Mutating a minibinder against a RidA family protein

The starting design is an 83-residue minibinder that rests its sheet against helices and loops of a RidA family protein from Pseudomonadota. All structures and binding effects here, however plausible, are computed rather than measured.

Target: MAAPFGPYSHAVEVPEGSRLLYISGEVGVLPDGSVPEGIEAQAEACWRNIIAILADAGMGVGDLVKITTYLVRPQDVAAAGAARAKHFGDARPGSATIIVKALVAPQWLIEIEAVAAAKA

Starting design: SLYVDEPDITVEELAEILRDYVLEEADEADLRSGREVISVRAGGDDYRVAAKIGRDENGRELLLLYIRNLTKRTSDMFEFYLN

Modelled complex:
Amino acid sequence: MAAPFGPYSHAVEVPEGSRLLYISGEVGVLPDGSVPEGIEAQAEACWRNIIAILADAGMGVGDLVKITTYLVRPQDVAAAGAARAKHFGDARPGSATIIVKALVAPQWLIEIEAVAAAKA
Amino acid sequence: SLYVDEPDITVEELAEILRDYVLEEADEADLRSGREVISVRAGGDDYRVAAKIGRDENGRELLLLYIRNLTKRTSDMFEFYLN
Repeated sequence: MAAPFGPYSHAVEVPEGSRLLYISGEVGVLPDGSVPEGIEAQAEACWRNIIAILADAGMGVGDLVKITTYLVRPQDVAAAGAARAKHFGDARPGSATIIVKALVAPQWLIEIEAVAAAKA
Repeated sequence: SLYVDEPDITVEELAEILRDYVLEEADEADLRSGREVISVRAGGDDYRVAAKIGRDENGRELLLLYIRNLTKRTSDMFEFYLN
């Protein structure tokens, strides 16, 4: 497996005429509105939320071209990377992982925003 | 573009049908890249199914099926070991 940040590309070119999906920052909130305890559960919830958004648009994780991951705690980088690796397999989006002072709610440990692209 | 003619199918039963379908019919490159997405109609509902090969914490390969029920707006995920 790649380093804790997971596989990524230095650049992803989007072909002319592609349909684009801009995915708002997703936090580790379950469908019932609750926030599970711990980074592992929150990261899993984030990815499941993103994957549901992709599926609604007829897309898969291989269509992600860019992701940005916001973490509150530096020690959570490895766990966030593991959750990403589980769901991504061979996918290689453009990627950044950033440590921030806080997210909007104090219990949120992770937020992920993304862009996807697929043939129109 | 898959129809499953099973009026009372559970999502668990659907997942097993989809596992077998995907392992037989899907392009391996699409499975490995996470680009395998299938439209399915089953039990009166419309589904979008994303399939990919992933790995567990020990490096064992898994088929991951993400089953989004577009009609009910619910999601399920299933994991099947490949070896």

Binder residues R32 to R35, where helix 2 runs into a loop, hydrogen-bond to the target's backbone at V61, G62 and D90. From the sheet, Y66 lies against target I51 and H87, while R68 pairs with target D56. Residues belong to the binder unless marked as the target's. Each candidate is made from, and compared with, the incumbent, the best design so far.

Problem: Indicate whether G34→T, R35→K and I53→H together raise, lower or preserve binding.

Solution: They lower predicted binding. In the incumbent, loop residue G34 hydrogen-bonds to target V61 and G62, R35 forms a salt bridge with target D63, and I53 on strand 3 grazes target G89. The candidate cannot be placed reliably, so its contacts are unknown.

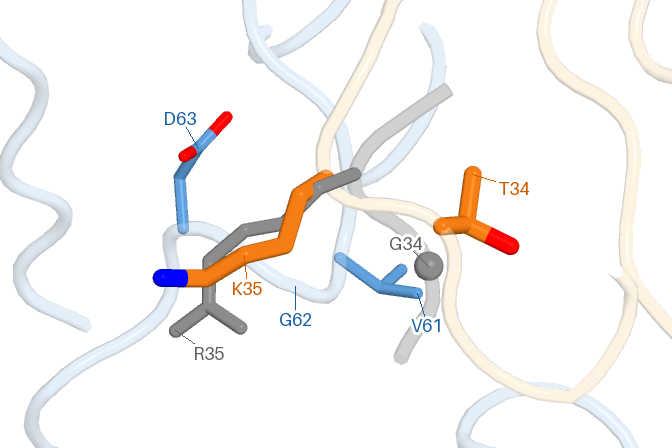
G34→T and R35→K beside target V61, G62 and D63, with old side chains gray, new ones orange and target residues blue. Throughout, dashed lines are the polar contacts of just the one model drawn; the text goes by what most predictions agree on, which may be fewer bonds.

Problem: Would V37→H with R68→W make a stronger or a weaker candidate?

Solution: Much weaker, by prediction. V37 on strand 2 rests on target G58 and M59, and R68 on strand 4 meets target A52, A55 and D56. No dependable arrangement emerges, but tryptophan cannot replace arginine's charge.

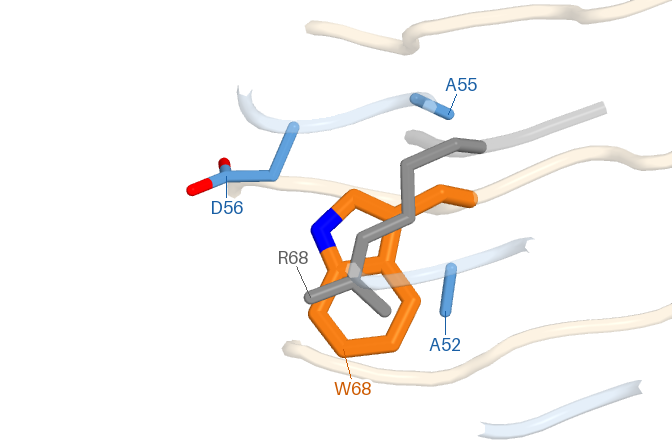
R68→W beside target A52, A55 and D56.

Problem: Does a candidate with R48→I and R68→K bind more tightly than the incumbent?

Solution: No, it is expected to bind far less tightly. Binder R48 on strand 3 hydrogen-bonds to the backbone of target A55, which an isoleucine side chain cannot do. Lysine may also reach target D56 less well, though the candidate's placement is uncertain.

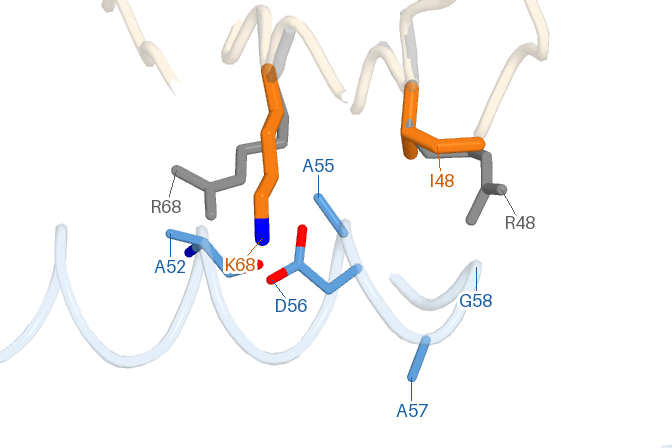
R68→K and R48→I, overlaid on the earlier design's pose, near target A52, A55, D56 and G58.

Problem: L70→Y plus E79→L: good idea or bad idea for binding?

Solution: Bad idea; predicted binding drops sharply. Loop residue L70 leans on target D56, and E79 on strand 5 pairs with target K86. Added bulk or lost charge could matter, but there is no trustworthy complex to inspect.

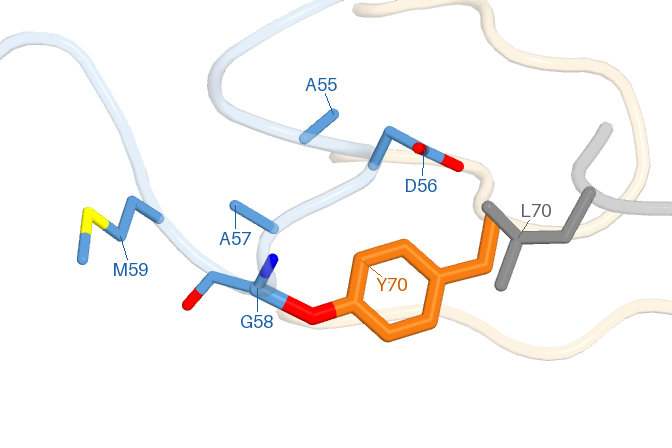
L70→Y beside target residues A55 through M59.

Problem: Indicate whether S33→D with Y66→A raises, lowers or preserves binding.

Solution: It greatly lowers computed binding, leaving the fit unresolved. S33 shares a backbone hydrogen bond with target G62. Y66 on strand 4 covers target I51 and hydrogen-bonds to target H87, and alanine has neither the ring nor the hydroxyl for those jobs.

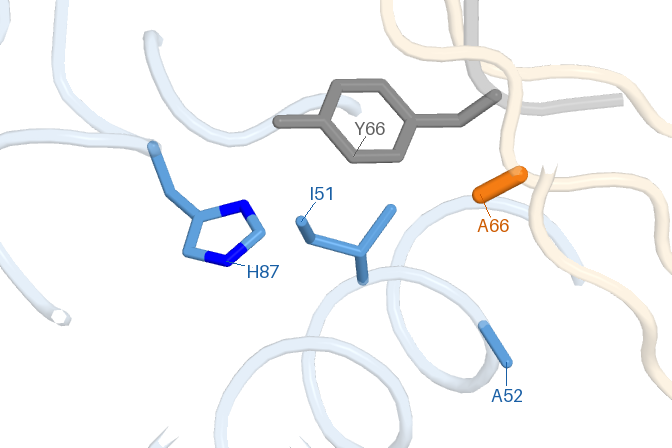
Y66→A beside target I51, A52 and H87.

Problem: Would D30→R make a stronger or a weaker candidate?

Solution: Neither; it is predicted to be about equivalent. This helix 2 position makes no lasting target contact with either side chain. Binder R48 and R73 gain polar contacts with target D56 to no evident benefit, and the starting design remains the incumbent.

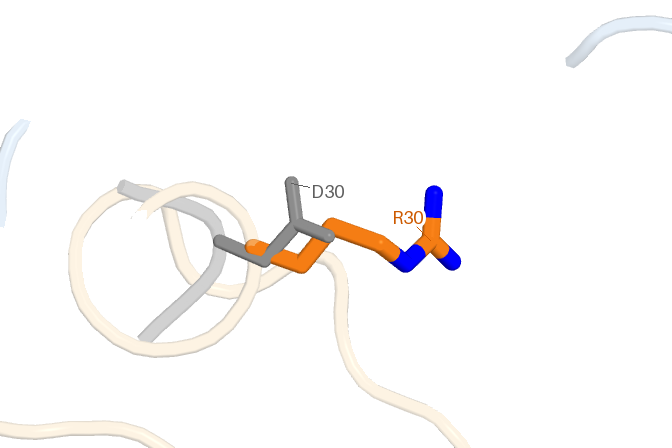
D30→R, with no target residue near enough to draw.

Problem: Does the L64→R candidate bind more tightly than the incumbent?

Solution: Yes, far more tightly in the prediction, and it becomes the incumbent. L64 on strand 4 only brushes target K86, whereas arginine lies against it and hydrogen-bonds to its backbone. A long side chain with a donor at its tip seems to suit this spot. The gain comes although R32 loses its bond to target D90, K52 its packing against target H87, and E79 its salt bridge with target K86.

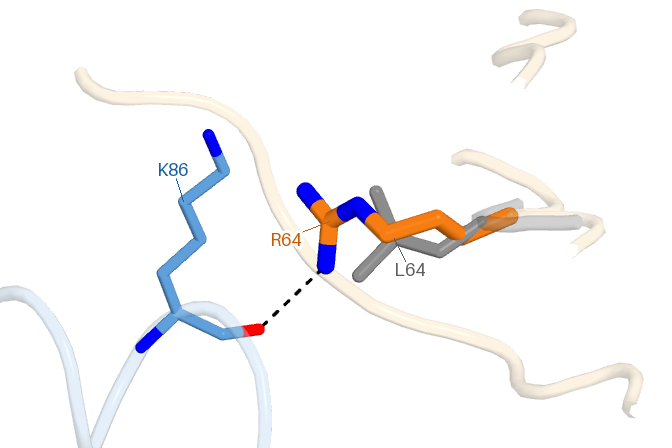
L64→R beside target K86.

Problem: A29→E, D30→E and R64→L: good idea or bad idea?

Solution: Bad idea; modelled binding falls steeply. Positions 29 and 30 on helix 2 stay off the interface, while leucine again only skims target K86. Undoing the previous gain probably explains the fall, despite a new hydrogen bond from K52 to the backbone of target F88.

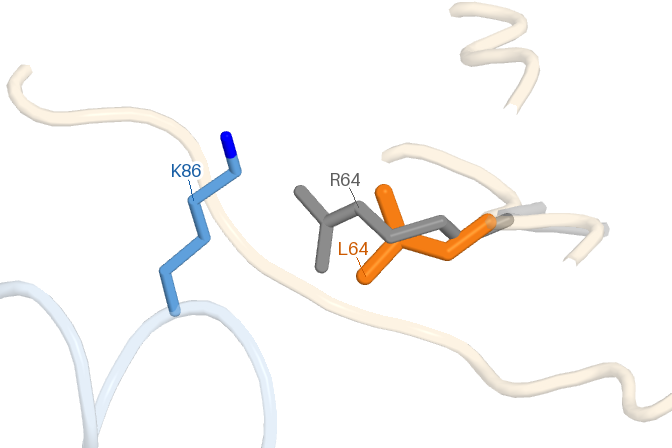
R64→L beside target K86.

Problem: Indicate whether G34→N with R64→I raises, lowers or preserves binding.

Solution: It lowers predicted binding a great deal. Isoleucine cannot reproduce arginine's hydrogen bond to target K86, and asparagine may crowd the loop's approach to target V61 and G62. Without a reliable structure, both explanations are inferences.

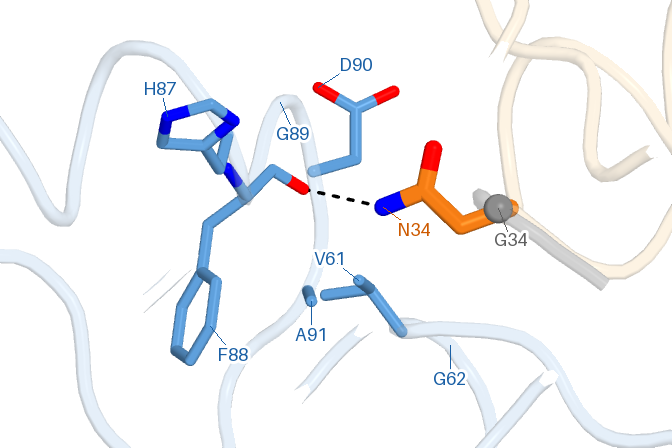
G34→N near target V61, G62 and H87 through A91.

Problem: Would A51→Y, L62→V and L70→R make a stronger or a weaker candidate?

Solution: Much weaker, as computed, with no clear docking position. Of the original residues, only L70 steadily touches the target, at D56. That makes its replacement a suspect, though changes at 51 and 62, on strands 3 and 4, could disturb the binder's fold.

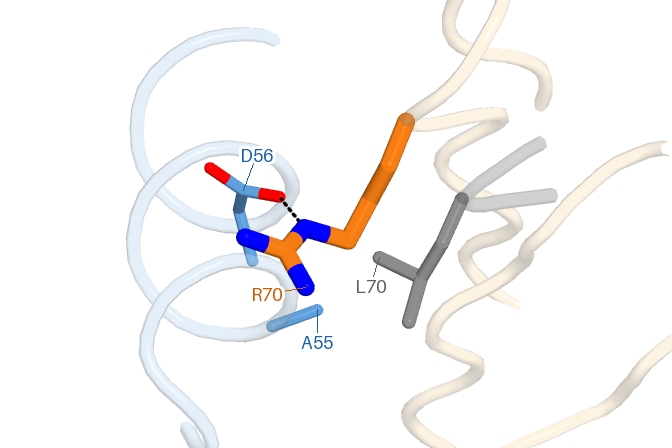
L70→R beside target A55 and D56.

Problem: Does a candidate with E6→A and K52→I bind more tightly than the incumbent?

Solution: Yes, it is predicted to, and both mutations carry forward. On strand 3, K52 touches target V61, whereas isoleucine settles against target F88 and G89, a patch that plausibly prefers a nonpolar partner. Loop position 6 has no lasting contact either way, but its contribution cannot be separated out.

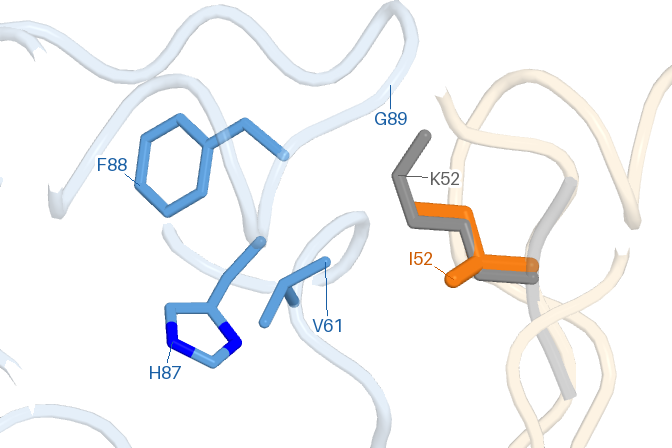
K52→I among target V61, H87, F88 and G89.

Problem: G34→H plus Y66→W: good idea or bad idea?

Solution: Bad idea; expected affinity plunges. Both mutations enlarge residues already close to the target, G34 at target V61 and G62, and Y66 at target I51 and H87. Crowding is plausible, though the new contacts cannot be established.

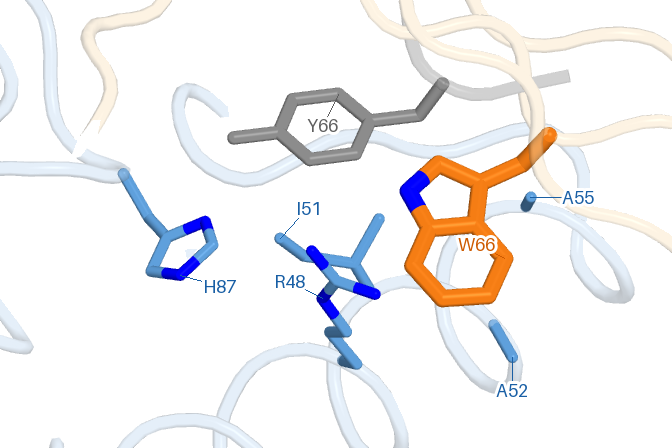
Y66→W near target R48, I51, A52, A55 and H87.

Problem: Indicate whether R32→P with D76→L raises, lowers or preserves binding.

Solution: It sharply lowers modelled binding, and no convincing complex results. In this incumbent, R32 has regained its backbone hydrogen bond with target D90, and proline may distort that end of helix 2. D76 on strand 5 makes only glancing contact with target R48.

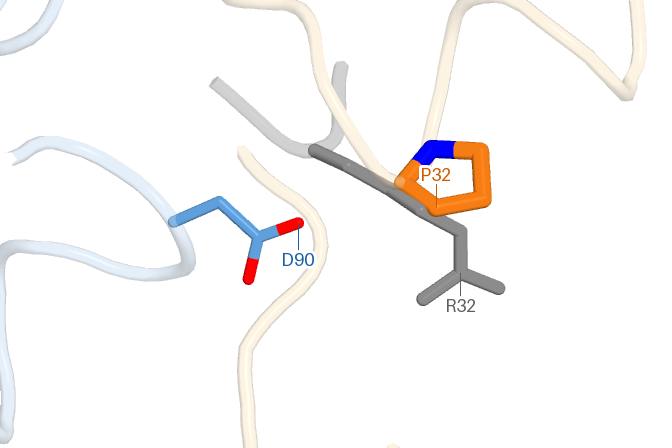
R32→P, overlaid on the earlier design's pose, beside target D90.

Problem: Would R35→E, Y66→F and L70→M make a stronger or a weaker candidate?

Solution: Far weaker, the prediction suggests, with its placement in doubt. Glutamate cannot donate R35's hydrogen bond to target G62 and may repel target D63. Phenylalanine lacks the hydroxyl for bonding to target H87, and methionine changes the shape offered to target D56. Any of these could contribute.

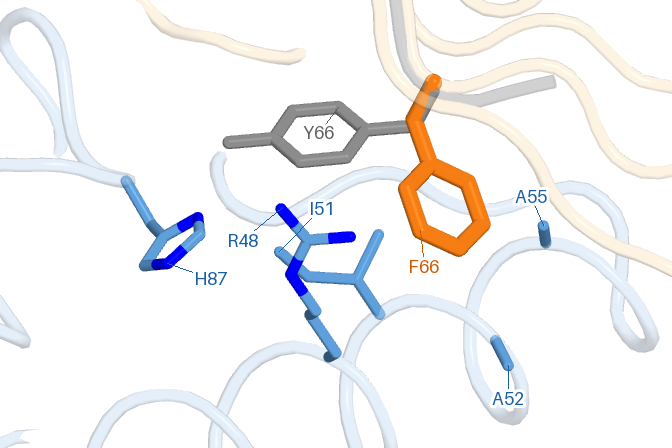
Y66→F near target R48, I51, A52, A55 and H87.

Problem: Does a candidate with S33→E and G34→D bind more tightly than the incumbent?

Solution: No, far less tightly, as modelled. S33 and G34 both bond backbone to backbone with target G62. The new geometry is uncertain, but two acids may be unwelcome near target D63 and D90, and glycine's flexibility is gone.

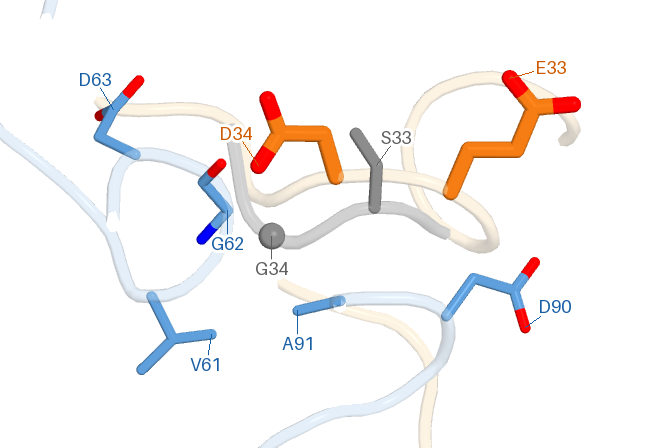
G34→D and S33→E, overlaid on the earlier design's pose, near target V61, G62, D63 and D90.

Problem: V37→M: good idea or bad idea?

Solution: Bad idea; predicted binding drops. Methionine keeps valine's contacts with target G58 and M59 and adds target A55, so the contacts do not explain the loss. Perhaps compact, branched valine supports the strand better.

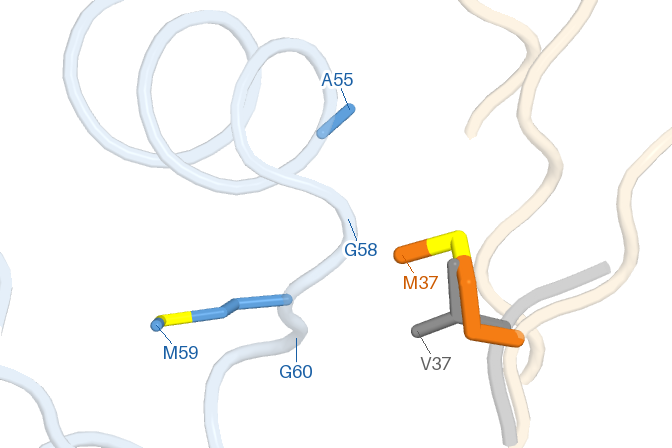
V37→M beside target A55, G58, M59 and G60.

Problem: Indicate whether G34→A, V37→T and R64→A together raise, lower or preserve binding.

Solution: They lower computed binding severely, and the complex is poorly defined. The mutations add a methyl group near target V61 and G62, put a hydroxyl where valine meets target G58 and M59, and remove the side chain that reaches target K86. Their separate costs are unknown.

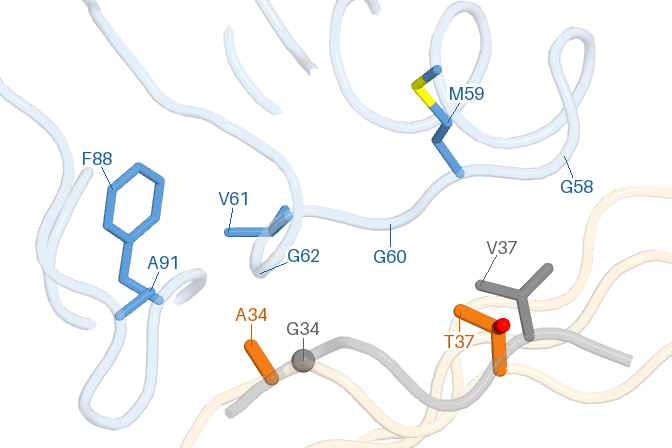
G34→A and V37→T near target G58 through G62, F88 and A91.

Problem: Would R68→K alone make a stronger or a weaker candidate?

Solution: Weaker, by prediction. Arginine lies across target A52 and A55 and forms a salt bridge with target D56, while lysine scarcely reaches target A52 and D56. The charge is unchanged, so arginine's length and broad, flat tip appear to matter.

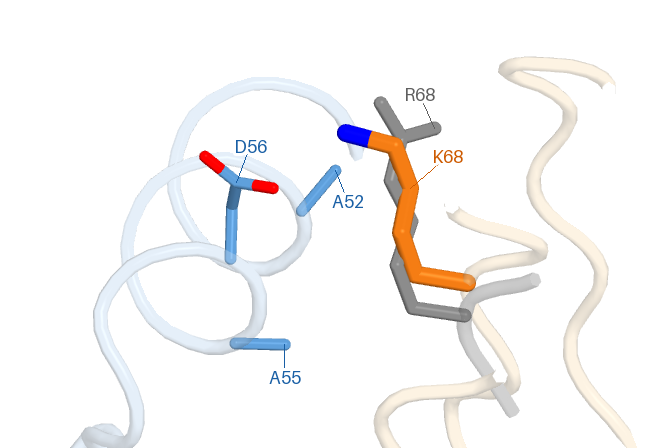
R68→K beside target A52, A55 and D56.

Problem: Does a candidate with A26→F, L62→V and I67→L bind more tightly than the incumbent?

Solution: Yes, predicted binding tightens, and it becomes the incumbent. Loop position 26 and strand 4 positions 62 and 67 make no lasting target contact before or after. Elsewhere, R32 now also rests against target D90, and S33 loses its bond to target G62. The benefit may come indirectly, through the binder's own packing, and no single mutation can claim it.

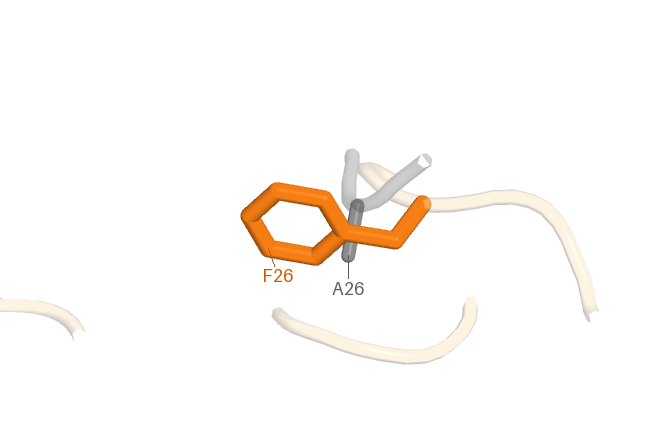
A26→F, with no target residue near enough to draw.

This last incumbent is the best design overall, carrying E6→A, A26→F, K52→I, L62→V, L64→R and I67→L. Its interface is modelled with confidence, and its predicted binding is far better than the starting design's.

Final design: SLYVDAPDITVEELAEILRDYVLEEFDEADLRSGREVISVRAGGDDYRVAAIIGRDENGREVLRLYLRNLTKRTSDMFEFYLN

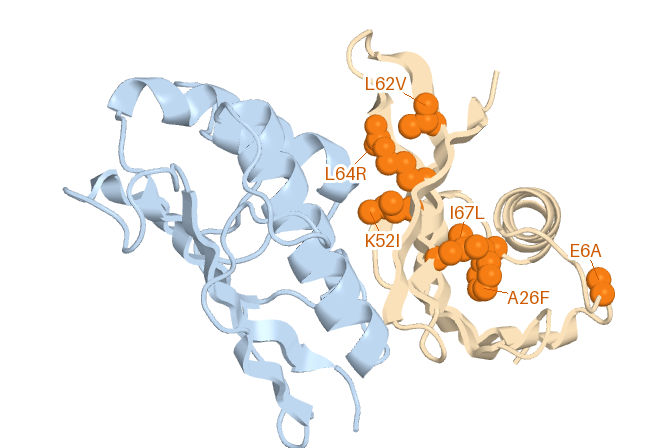
The final complex, with the target pale blue, the binder pale orange and side chains that differ from the start as orange spheres.

The predictions favor a binder that brings its backbone close to target V61, G62 and D90 through R32 and G34, with R35 alongside to pair with target D63. Every candidate that replaces G34 fares worse, although each also carries other mutations. Added bulk, acidic side chains and proline all look risky in this stretch.

Across the sheet, they favor arginine at 64 to reach the backbone of target K86, arginine over lysine at 68 for target D56, and valine over methionine at 37 against target G58 and M59. Single mutations support those choices. Combined mutations give softer support for nonpolar I52 against target F88 and G89, the ring and hydroxyl of Y66 at target I51 and H87, binder R48 as a donor to the backbone of target A55 and D56, and L70 beside target D56. They argue against shortening these arginines, and against assuming that a matching charge or an extra contact is enough to preserve predicted binding.